# Side-chain changes in an antibody Fv designed against a YcfA family protein

The target was a YcfA family protein from the bacterial candidate phyla. Its site comprised a strand surface of hydrophobic and basic residues, together with neighbouring loops and helices.

Target sequence: MPKIPTLKSREVEHILERAGFVFIRQKGSHRMYIQGMRAVVLPWHTKDLRKGTLSNIIARSGLSVEEFLNLR

Starting Fv sequence: VH: QVQLVQSGAEVKKPGASVKVSCKASGYDFTKSFINWVRQAPGQGLEWMGWIEPKKGRTNYAQKVQGRVTMTADTSTSTAYMDLRSLRSDDTAVYYCARLLVEDDDDDDDIKAVWGQGTTVTVSS VL: DIVMTQTPLSLSVTPGQPASISCKSSQSGPPLIGRFGLYWYLQKPGQPPQLLIYEMSNRASGVPDRFSGSGSGTDFTLKISRVEAEDVGIYYCMQISQKSDTFGQGTKVEIK

Computed backbone of the complex, before any changes:
Amino acid sequence: MPKIPTLKSREVEHILERAGFVFIRQKGSHRMYIQGMRAVVLPWHTKDLRKGTLSNIIARSGLSVEEFLNLR
Amino acid sequence: QVQLVQSGAEVKKPGASVKVSCKASGYDFTKSFINWVRQAPGQGLEWMGWIEPKKGRTNYAQKVQGRVTMTADTSTSTAYMDLRSLRSDDTAVYYCARLLVEDDDDDDDIKAVWGQGTTVTVSS
Amino acid sequence: DIVMTQTPLSLSVTPGQPASISCKSSQSGPPLIGRFGLYWYLQKPGQPPQLLIYEMSNRASGVPDRFSGSGSGTDFTLKISRVEAEDVGIYYCMQISQKSDTFGQGTKVEIK
Repeated sequence: MPKIPTLKSREVEHILERAGFVFIRQKGSHRMYIQGMRAVVLPWHTKDLRKGTLSNIIARSGLSVEEFLNLR
Repeated sequence: QVQLVQSGAEVKKPGASVKVSCKASGYDFTKSFINWVRQAPGQGLEWMGWIEPKKGRTNYAQKVQGRVTMTADTSTSTAYMDLRSLRSDDTAVYYCARLLVEDDDDDDDIKAVWGQGTTVTVSS
Repeated sequence: DIVMTQTPLSLSVTPGQPASISCKSSQSGPPLIGRFGLYWYLQKPGQPPQLLIYEMSNRASGVPDRFSGSGSGTDFTLKISRVEAEDVGIYYCMQISQKSDTFGQGTKVEIK
């Protein structure tokens, strides 16, 4: 199982955009992105994302951990 | 209110092409994806692909790769699906669909909006 | 490609009784046949499909509480706690991946 590094919201947004997700809206401290029939919600703050949160975002993106990290 | 309205039924011969339109209203067409799904008579649903209207990016199902082109015209808020080299097994109802996120006071709700369908009949 | 296998393919239910539909995905490598990639649709007679459940267990807007989704790994279930006449139609699971989306074969639900 590849290790998941620490990433910030801006880094994850960059990865999602490179994966082809489109920013839809921000509601409070959360941003929503869509690709096809898939939606990802990204907490928007300046701190490192918690590993569990990041793991769920990667899973929701439909990418393997390797594919996700290759889009850094 | 969000709507997807599709073009009318088509009858085609094998080897021809068909272009189905899907006109969107009630939302910002550039902030969503349009998915195409078909259903042969008496059969289940088959995903064909999606298009991102803003950038024109597409993702096609393997089964139709090479025969399908999906486009979008943001000035008319209309998506198109062009299927070439038609065969009799392309006879189906073709749907466009999008995922919608509603801004509800209780929770963010997910909804799908589907067009009414376009029947394409391919017969010798 | 990922194959989604539904069971049963047909179900005849007395109104007010529960119904349960199973959906099993084939594994073909990378990811996301987890809870985040599994959707349920209902197609009522003569209508386009409508979304019931997204991301395995979340009810879509306007879907009654009698519908619930669950699962783990590659095995997923849609339950209807008490079937009503308006629930007639064909139920599809759908799995979303980066390369493609795949529907199950459908389960026809009828009222006795």

All structures and binding effects described here were predicted by computation, and none is an experimental finding. Binder residues carry the prefix HC (heavy chain) or LC (light chain), and residues without a prefix belong to the target. Numbering is sequential along each chain and follows no antibody scheme. Each round altered the working design, meaning the best design up to that point.

## 1. HC E102D

With HC E102D, predicted binding held steady relative to the starting design. HC Glu102, in CDR-H3, only grazed Arg25, and the shorter aspartate kept the charge but had no stable target contact. There was apparently little to lose in this pose, and the change was not kept.

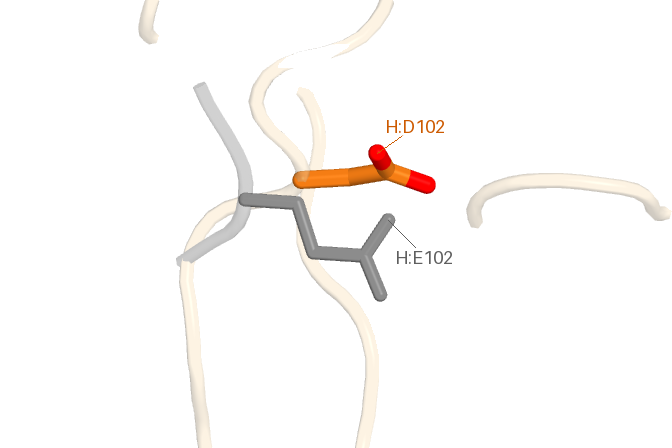
HC E102D, with no target residue near enough to draw; close-ups show the old side chain in gray, the new one in orange and target residues in blue. Throughout, dashed lines are the polar contacts of just the one model drawn; only those that persist from model to model count as bonds in the text.

## 2. LC F36Y

When LC F36Y was introduced, modelled binding was essentially unchanged. In CDR-L1, LC Phe36 lay against the helical residues Asn56, Ala59 and Arg60. Tyrosine kept the last two, and LC Gln98 gained a hydrogen bond to the Gly62 backbone. The added hydroxyl brought no evident benefit, so phenylalanine stayed.

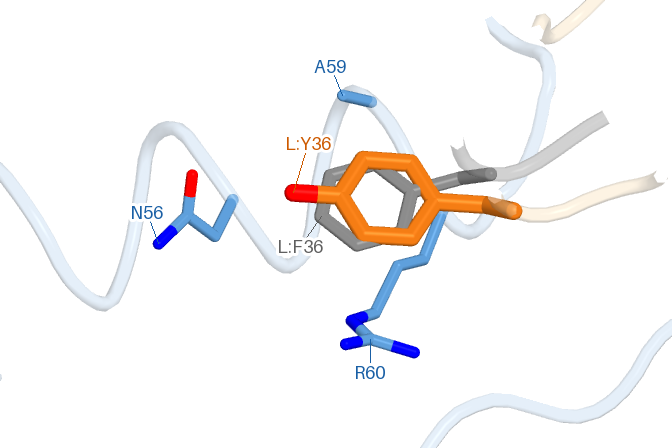
LC F36Y beside Asn56, Ala59 and Arg60.

## 3. LC P31D

The sequence containing LC P31D was predicted to bind about as tightly as the working design. LC Pro31, in CDR-L1, had no persistent target contact, and aspartate merely brushed Met1. The new charge formed no salt bridge and was not adopted.

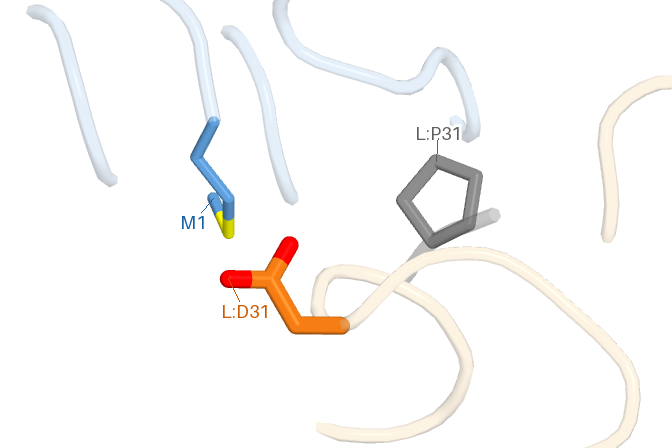
LC P31D near Met1, with the old binder overlaid on the new pose.

## 4. LC L32K + LC F36S

In the LC L32K + LC F36S variant, the computed interaction was preserved. LC Leu32 had rested on Ala59 and Gly62, and LC Phe36 on Asn56, Ala59 and Arg60, whereas neither polar replacement held a contact. This suggested that these CDR-L1 side chains contributed little at this stage. The pair was not kept.

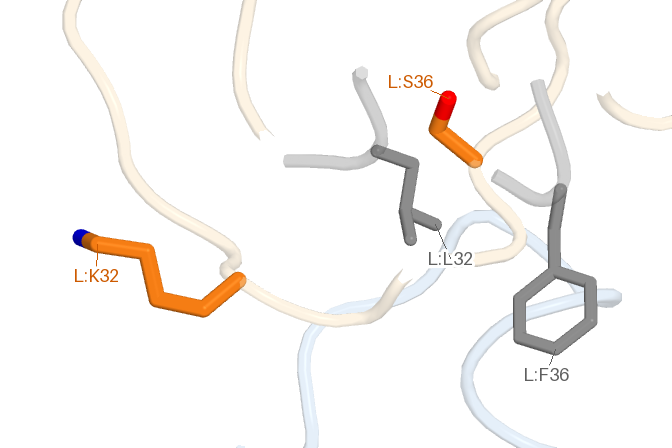
LC L32K + LC F36S, with the old binder overlaid on the new pose and no target residue near enough to draw.

## 5. HC I110W

Placing HC I110W in the binder strengthened predicted binding. HC Ile110, in CDR-H3, had made no lasting contact, but tryptophan reached Ile24 and Arg25. Its broad ring plausibly suited both the branched hydrocarbon and the long arginine side chain.

The pose shifted, and LC Gln98 gained a hydrogen bond to the Gly62 backbone. Packing was lost between HC Trp50 and Gln35, HC Val101 and Met32, and LC Leu32 and Ala59. The variant became the working design.

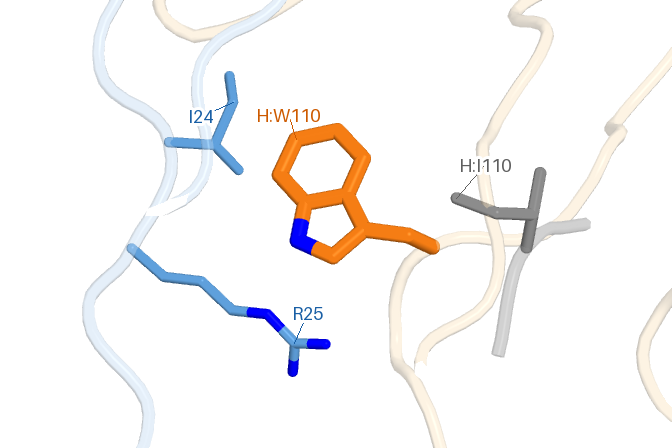
HC I110W beside Ile24 and Arg25, with the old binder overlaid on the new pose.

## 6. HC D103I + HC D107K

With HC D103I + HC D107K included, the binder was expected to outbind the working design. In CDR-H3, HC residue 103 exchanged a salt bridge with Arg25 for packing against Met32, Ala39 and Val41. HC Asp107 had skimmed Lys27, and its lysine replacement had no stable contact. Elsewhere, HC Trp50 regained Gln35, LC Pro31 met Ser64, and LC Gln98 moved its hydrogen bond from Gly62 to Gln35.

Covering the hydrophobic strand patch was a likely source of the gain, although neither change was tested alone. Both were carried forward.

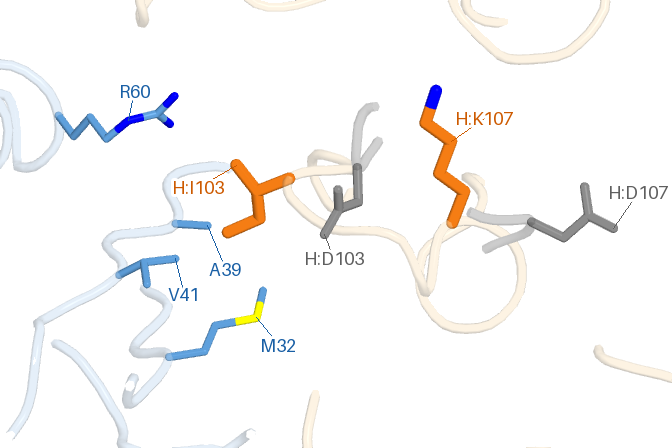
HC D103I + HC D107K with Met32, Ala39, Val41 and Arg60, the old binder overlaid on the new pose.

## 7. HC F33L

With HC F33L, predicted binding deteriorated sharply. HC Phe33, in CDR-H1, had spanned Val22, Ile34, Gln35 and Gly36, and the leucine variant could not be placed reliably on the target. Hydrophobicity alone seemed insufficient here, perhaps because the surface needed a broad, flat ring. The change was rejected.

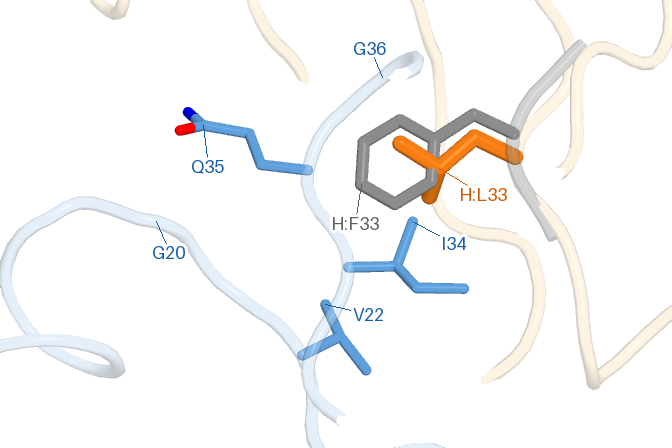
HC F33L with Gly20, Val22, Ile34, Gln35 and Gly36.

## 8. HC F33L + HC W50Y

When HC F33L + HC W50Y was introduced, modelled binding was greatly weakened. HC Trp50, in CDR-H2, had shared Gln35 and Gly36 with HC Phe33, and shrinking both left the pose uncertain. Tyrosine did not rescue the leucine change, but its own effect could not be separated. Both original residues stayed.

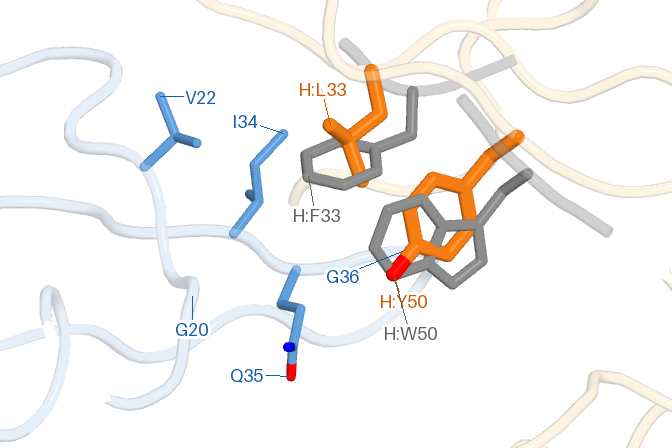
HC F33L + HC W50Y with Gly20, Val22, Ile34, Gln35 and Gly36.

## 9. LC F36L + LC Y39N

The sequence containing LC F36L + LC Y39N was predicted to bind more loosely. In CDR-L1, leucine preserved the packing on Ala59 and Arg60, but asparagine lost the tyrosine's contact with Met37. HC Asn35 gained Met37 and LC Glu55 gained Arg60, while HC Ile103 left Ala39, LC Pro31 left Ser64, and LC Gln98 lost its bond to Gln35.

Removing the ring beside Met37 seemed the likelier cause, though this was not isolated. The pair was discarded.

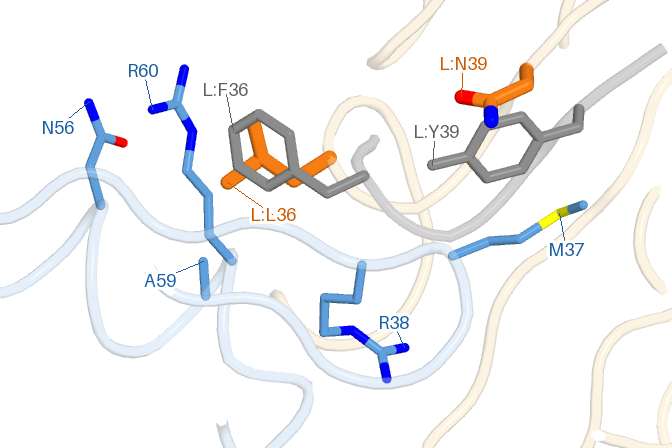
LC F36L + LC Y39N with Met37, Arg38, Asn56, Ala59 and Arg60.

## 10. HC D108E

In the HC D108E variant, the computed interaction was strengthened. HC Asp108, in CDR-H3, had no steady partner, whereas glutamate lay against Val41 and formed a salt bridge with Arg60. One extra methylene apparently brought the same charge within reach.

As the pose shifted, HC Glu102 formed a salt bridge with Arg25, HC Asn35 met Met37, and HC Trp110 moved from Ile24 to Ala39. HC Ile103 left Ala39, and HC Trp50 left Gln35. The change was retained.

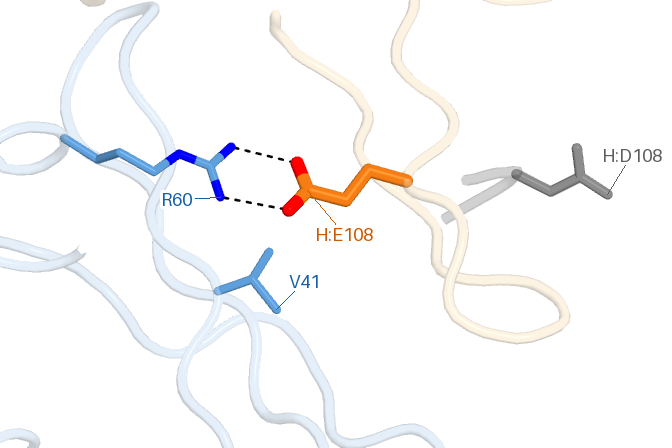
HC D108E beside Val41 and Arg60, with the old binder overlaid on the new pose.

## 11. HC E108F

Placing HC E108F in the binder markedly weakened predicted binding. Phenylalanine still touched Val41 but could not form the salt bridge with Arg60. HC Ile103 also lost Val41, although HC Trp50 recovered Gln35. Together with the previous round, this suggested that the position needed both length and negative charge. Glutamate stayed.

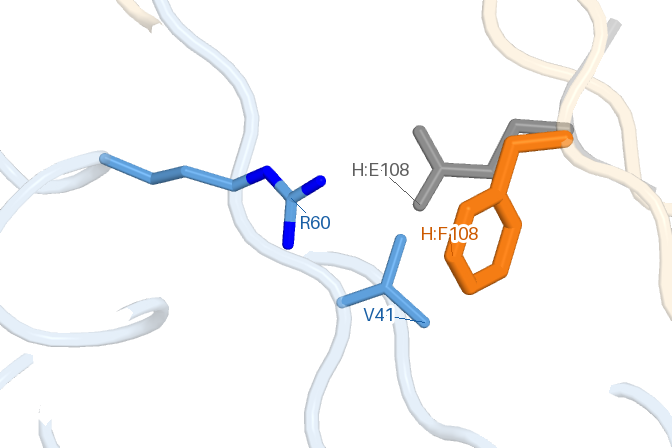
HC E108F beside Val41 and Arg60.

## 12. LC Q98N

With LC Q98N included, the binder was expected to track the working design closely. LC Gln98, in CDR-L3, was by then hydrogen-bonded to the Ser61 backbone. The shorter asparagine only brushed Gly62, Leu63 and Glu67, while LC Ile33 gained packing on Gly62. The glutamine's bond, whose partner varied between designs, appeared dispensable. The change was not adopted.

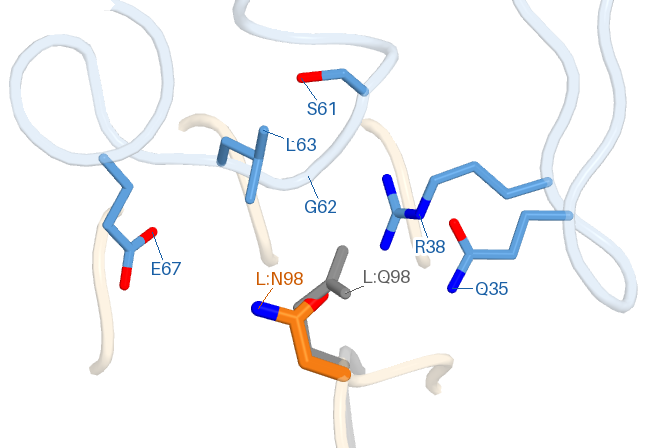
LC Q98N with Gln35, Arg38, Ser61, Gly62, Leu63 and Glu67.

## 13. HC K31R

With HC K31R, predicted binding stayed level with the working design. HC Lys31, in CDR-H1, rested on Ile24. Arginine kept that contact, reached Phe23 and hydrogen-bonded to the Ile24 backbone. The added contacts did not translate into a gain, for no obvious reason, and lysine remained.

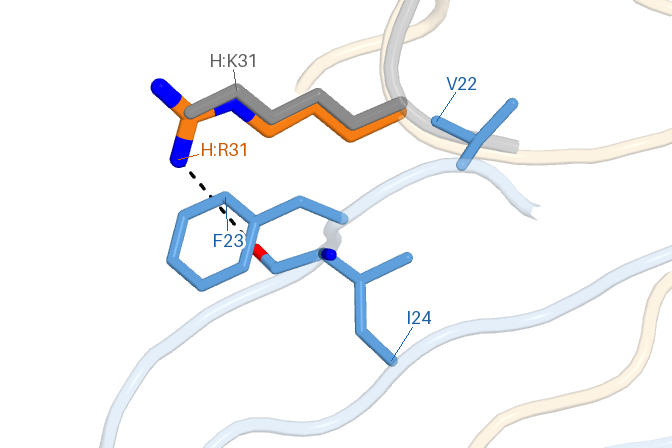
HC K31R beside Val22, Phe23 and Ile24.

## 14. HC S32K

When HC S32K was introduced, modelled binding was weakened. The small HC Ser32, in CDR-H1, had lightly touched Ile24, whereas lysine placed a positive charge near Arg25. Repulsion may have driven the accompanying shift in pose, which parted HC Phe33 from Val22, HC Asn35 from Met37 and HC Ile103 from Met32. New packing by HC Trp50 on Gln35 and HC Leu100 on Ile34 and Met37 did not compensate, and the change was dropped.

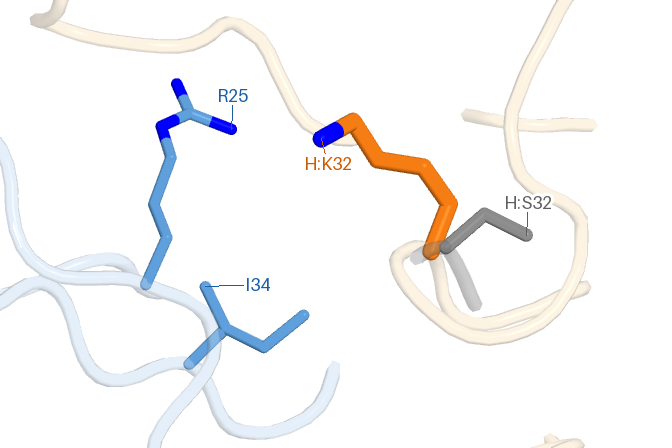
HC S32K with Arg25 and Ile34, the old binder overlaid on the new pose.

## 15. LC F36M

The sequence containing LC F36M was predicted to bind more tightly. Methionine covered Ala59 and Arg60 as phenylalanine had, and nearby LC Ile33 gained Gly62. A flexible side chain may have let CDR-L1 settle against the end of the helix, although such similar contacts explained the gain only in part. The change entered the working design.

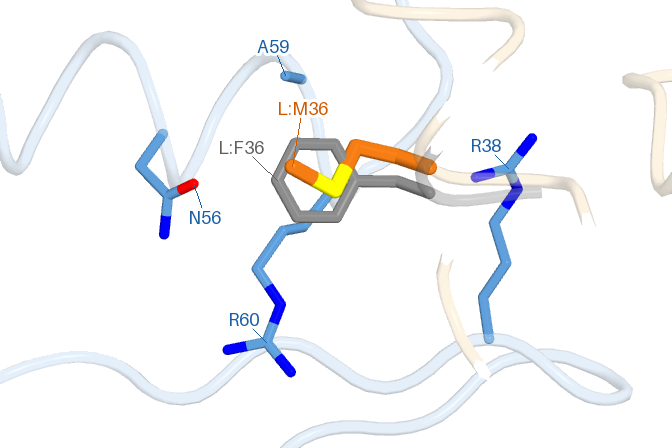
LC F36M with Arg38, Asn56, Ala59 and Arg60.

## 16. HC L99W

In the HC L99W variant, the computed interaction was much weaker. HC Leu99, at the base of CDR-H3, had contacted Met37 and Arg38, and tryptophan kept only Met37. LC Ile33 lost Gly62, while HC Trp50, HC Val101 and HC Trp110 gained Gln35, Met32 and Met37, respectively. The contacts alone did not explain so large a loss, but the indole may have crowded the loop bearing Met37. Leucine stayed.

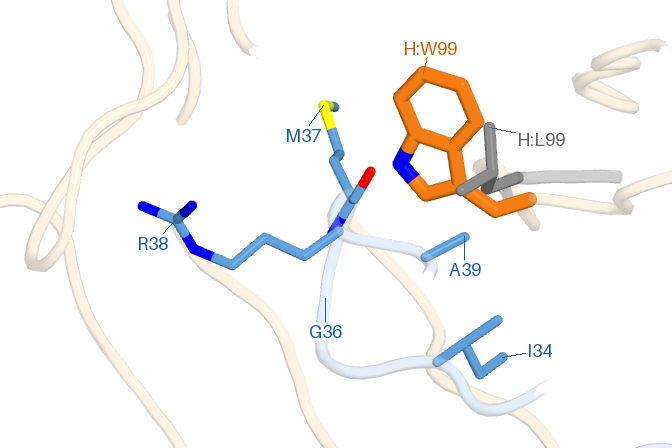
HC L99W with Ile34, Gly36, Met37, Arg38 and Ala39.

## 17. HC E102I

Placing HC E102I in the binder severely weakened predicted binding. The salt bridge with Arg25 gave way to packing on Met32, and the pose shifted. HC Ile103 lost Met32, HC Glu108 lost Val41 and HC Asn35 lost Met37, while LC Met94 gained Met37 and HC Lys31 bonded to the Ile24 backbone.

The missing charge was a probable cause. The aspartate tolerated in round 1 had kept that charge and was tested before the bridge formed. Isoleucine was rejected.

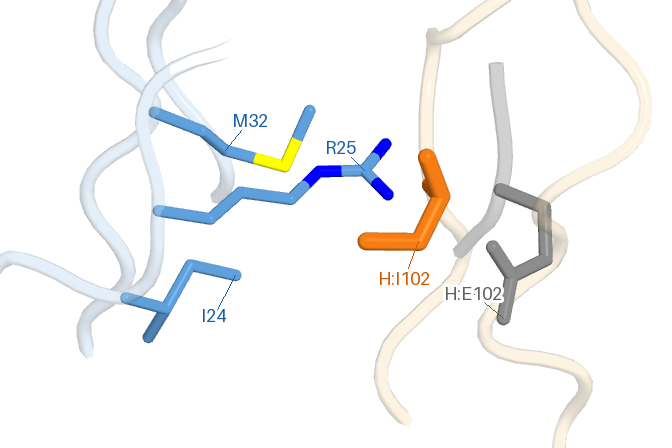
HC E102I with Ile24, Arg25 and Met32, the old binder overlaid on the new pose.

## 18. HC A112V + LC S97G

With HC A112V + LC S97G included, the binder was expected to outperform the working design. In CDR-H3, valine turned the alanine's marginal contact with Met37 into packing. In CDR-L3, glycine grazed Arg38 where serine had made no stable contact. HC Arg57 also gained a hydrogen bond to Gln35, and HC Leu99 reached Ile34.

A snugger enclosure of Met37 or greater backbone freedom in CDR-L3 could have helped, but the changes were not separated. Both were kept.

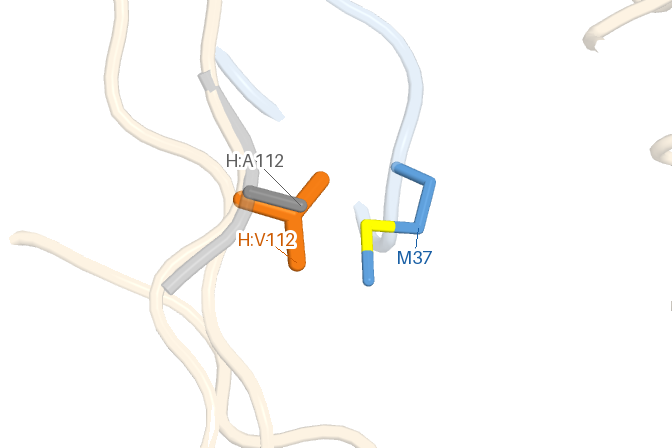
HC A112V beside Met37.

## Final design and what the predictions favored

The design from round 18 was the best overall, with predicted binding far better than at the start and a confidently modelled interface. It carried HC D103I + HC D107K + HC D108E + HC I110W + HC A112V + LC F36M + LC S97G.

Final Fv sequence: VH: QVQLVQSGAEVKKPGASVKVSCKASGYDFTKSFINWVRQAPGQGLEWMGWIEPKKGRTNYAQKVQGRVTMTADTSTSTAYMDLRSLRSDDTAVYYCARLLVEIDDDKEDWKVVWGQGTTVTVSS VL: DIVMTQTPLSLSVTPGQPASISCKSSQSGPPLIGRMGLYWYLQKPGQPPQLLIYEMSNRASGVPDRFSGSGSGTDFTLKISRVEAEDVGIYYCMQIGQKSDTFGQGTKVEIK

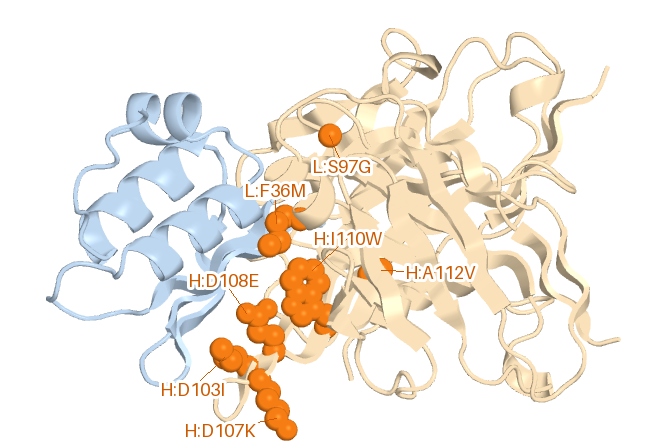
The final complex, with the target in pale blue, the binder in pale orange and side chains that differ from the start as orange spheres.

The predictions favored close packing around the target segment from Ile34 to Arg38. An aromatic ring at HC 33, alongside HC Trp50, covered Gln35 and Gly36. Met37 was enclosed by the moderately sized HC Leu99, HC Val112 and LC Ile96, together with HC Asn35 and LC Tyr39.

In CDR-H3, they favored hydrophobic residues on the strands, with HC Ile103 against Met32 and Val41 and HC Trp110 against Ala39. Acidic residues appeared most useful at HC 102 and HC 108, where glutamates reached Arg25 and Arg60. The helix-facing LC 36 was more tolerant, with methionine preferred.

The predictions disfavored leucine at HC 33, a bulky ring at HC 99, a positive charge at HC 32 near Arg25, and the combined removal of the rings at LC 36 and LC 39. They also strongly disfavored trading either salt-bridging glutamate of CDR-H3 for a hydrophobic residue, even one that still packed against the target.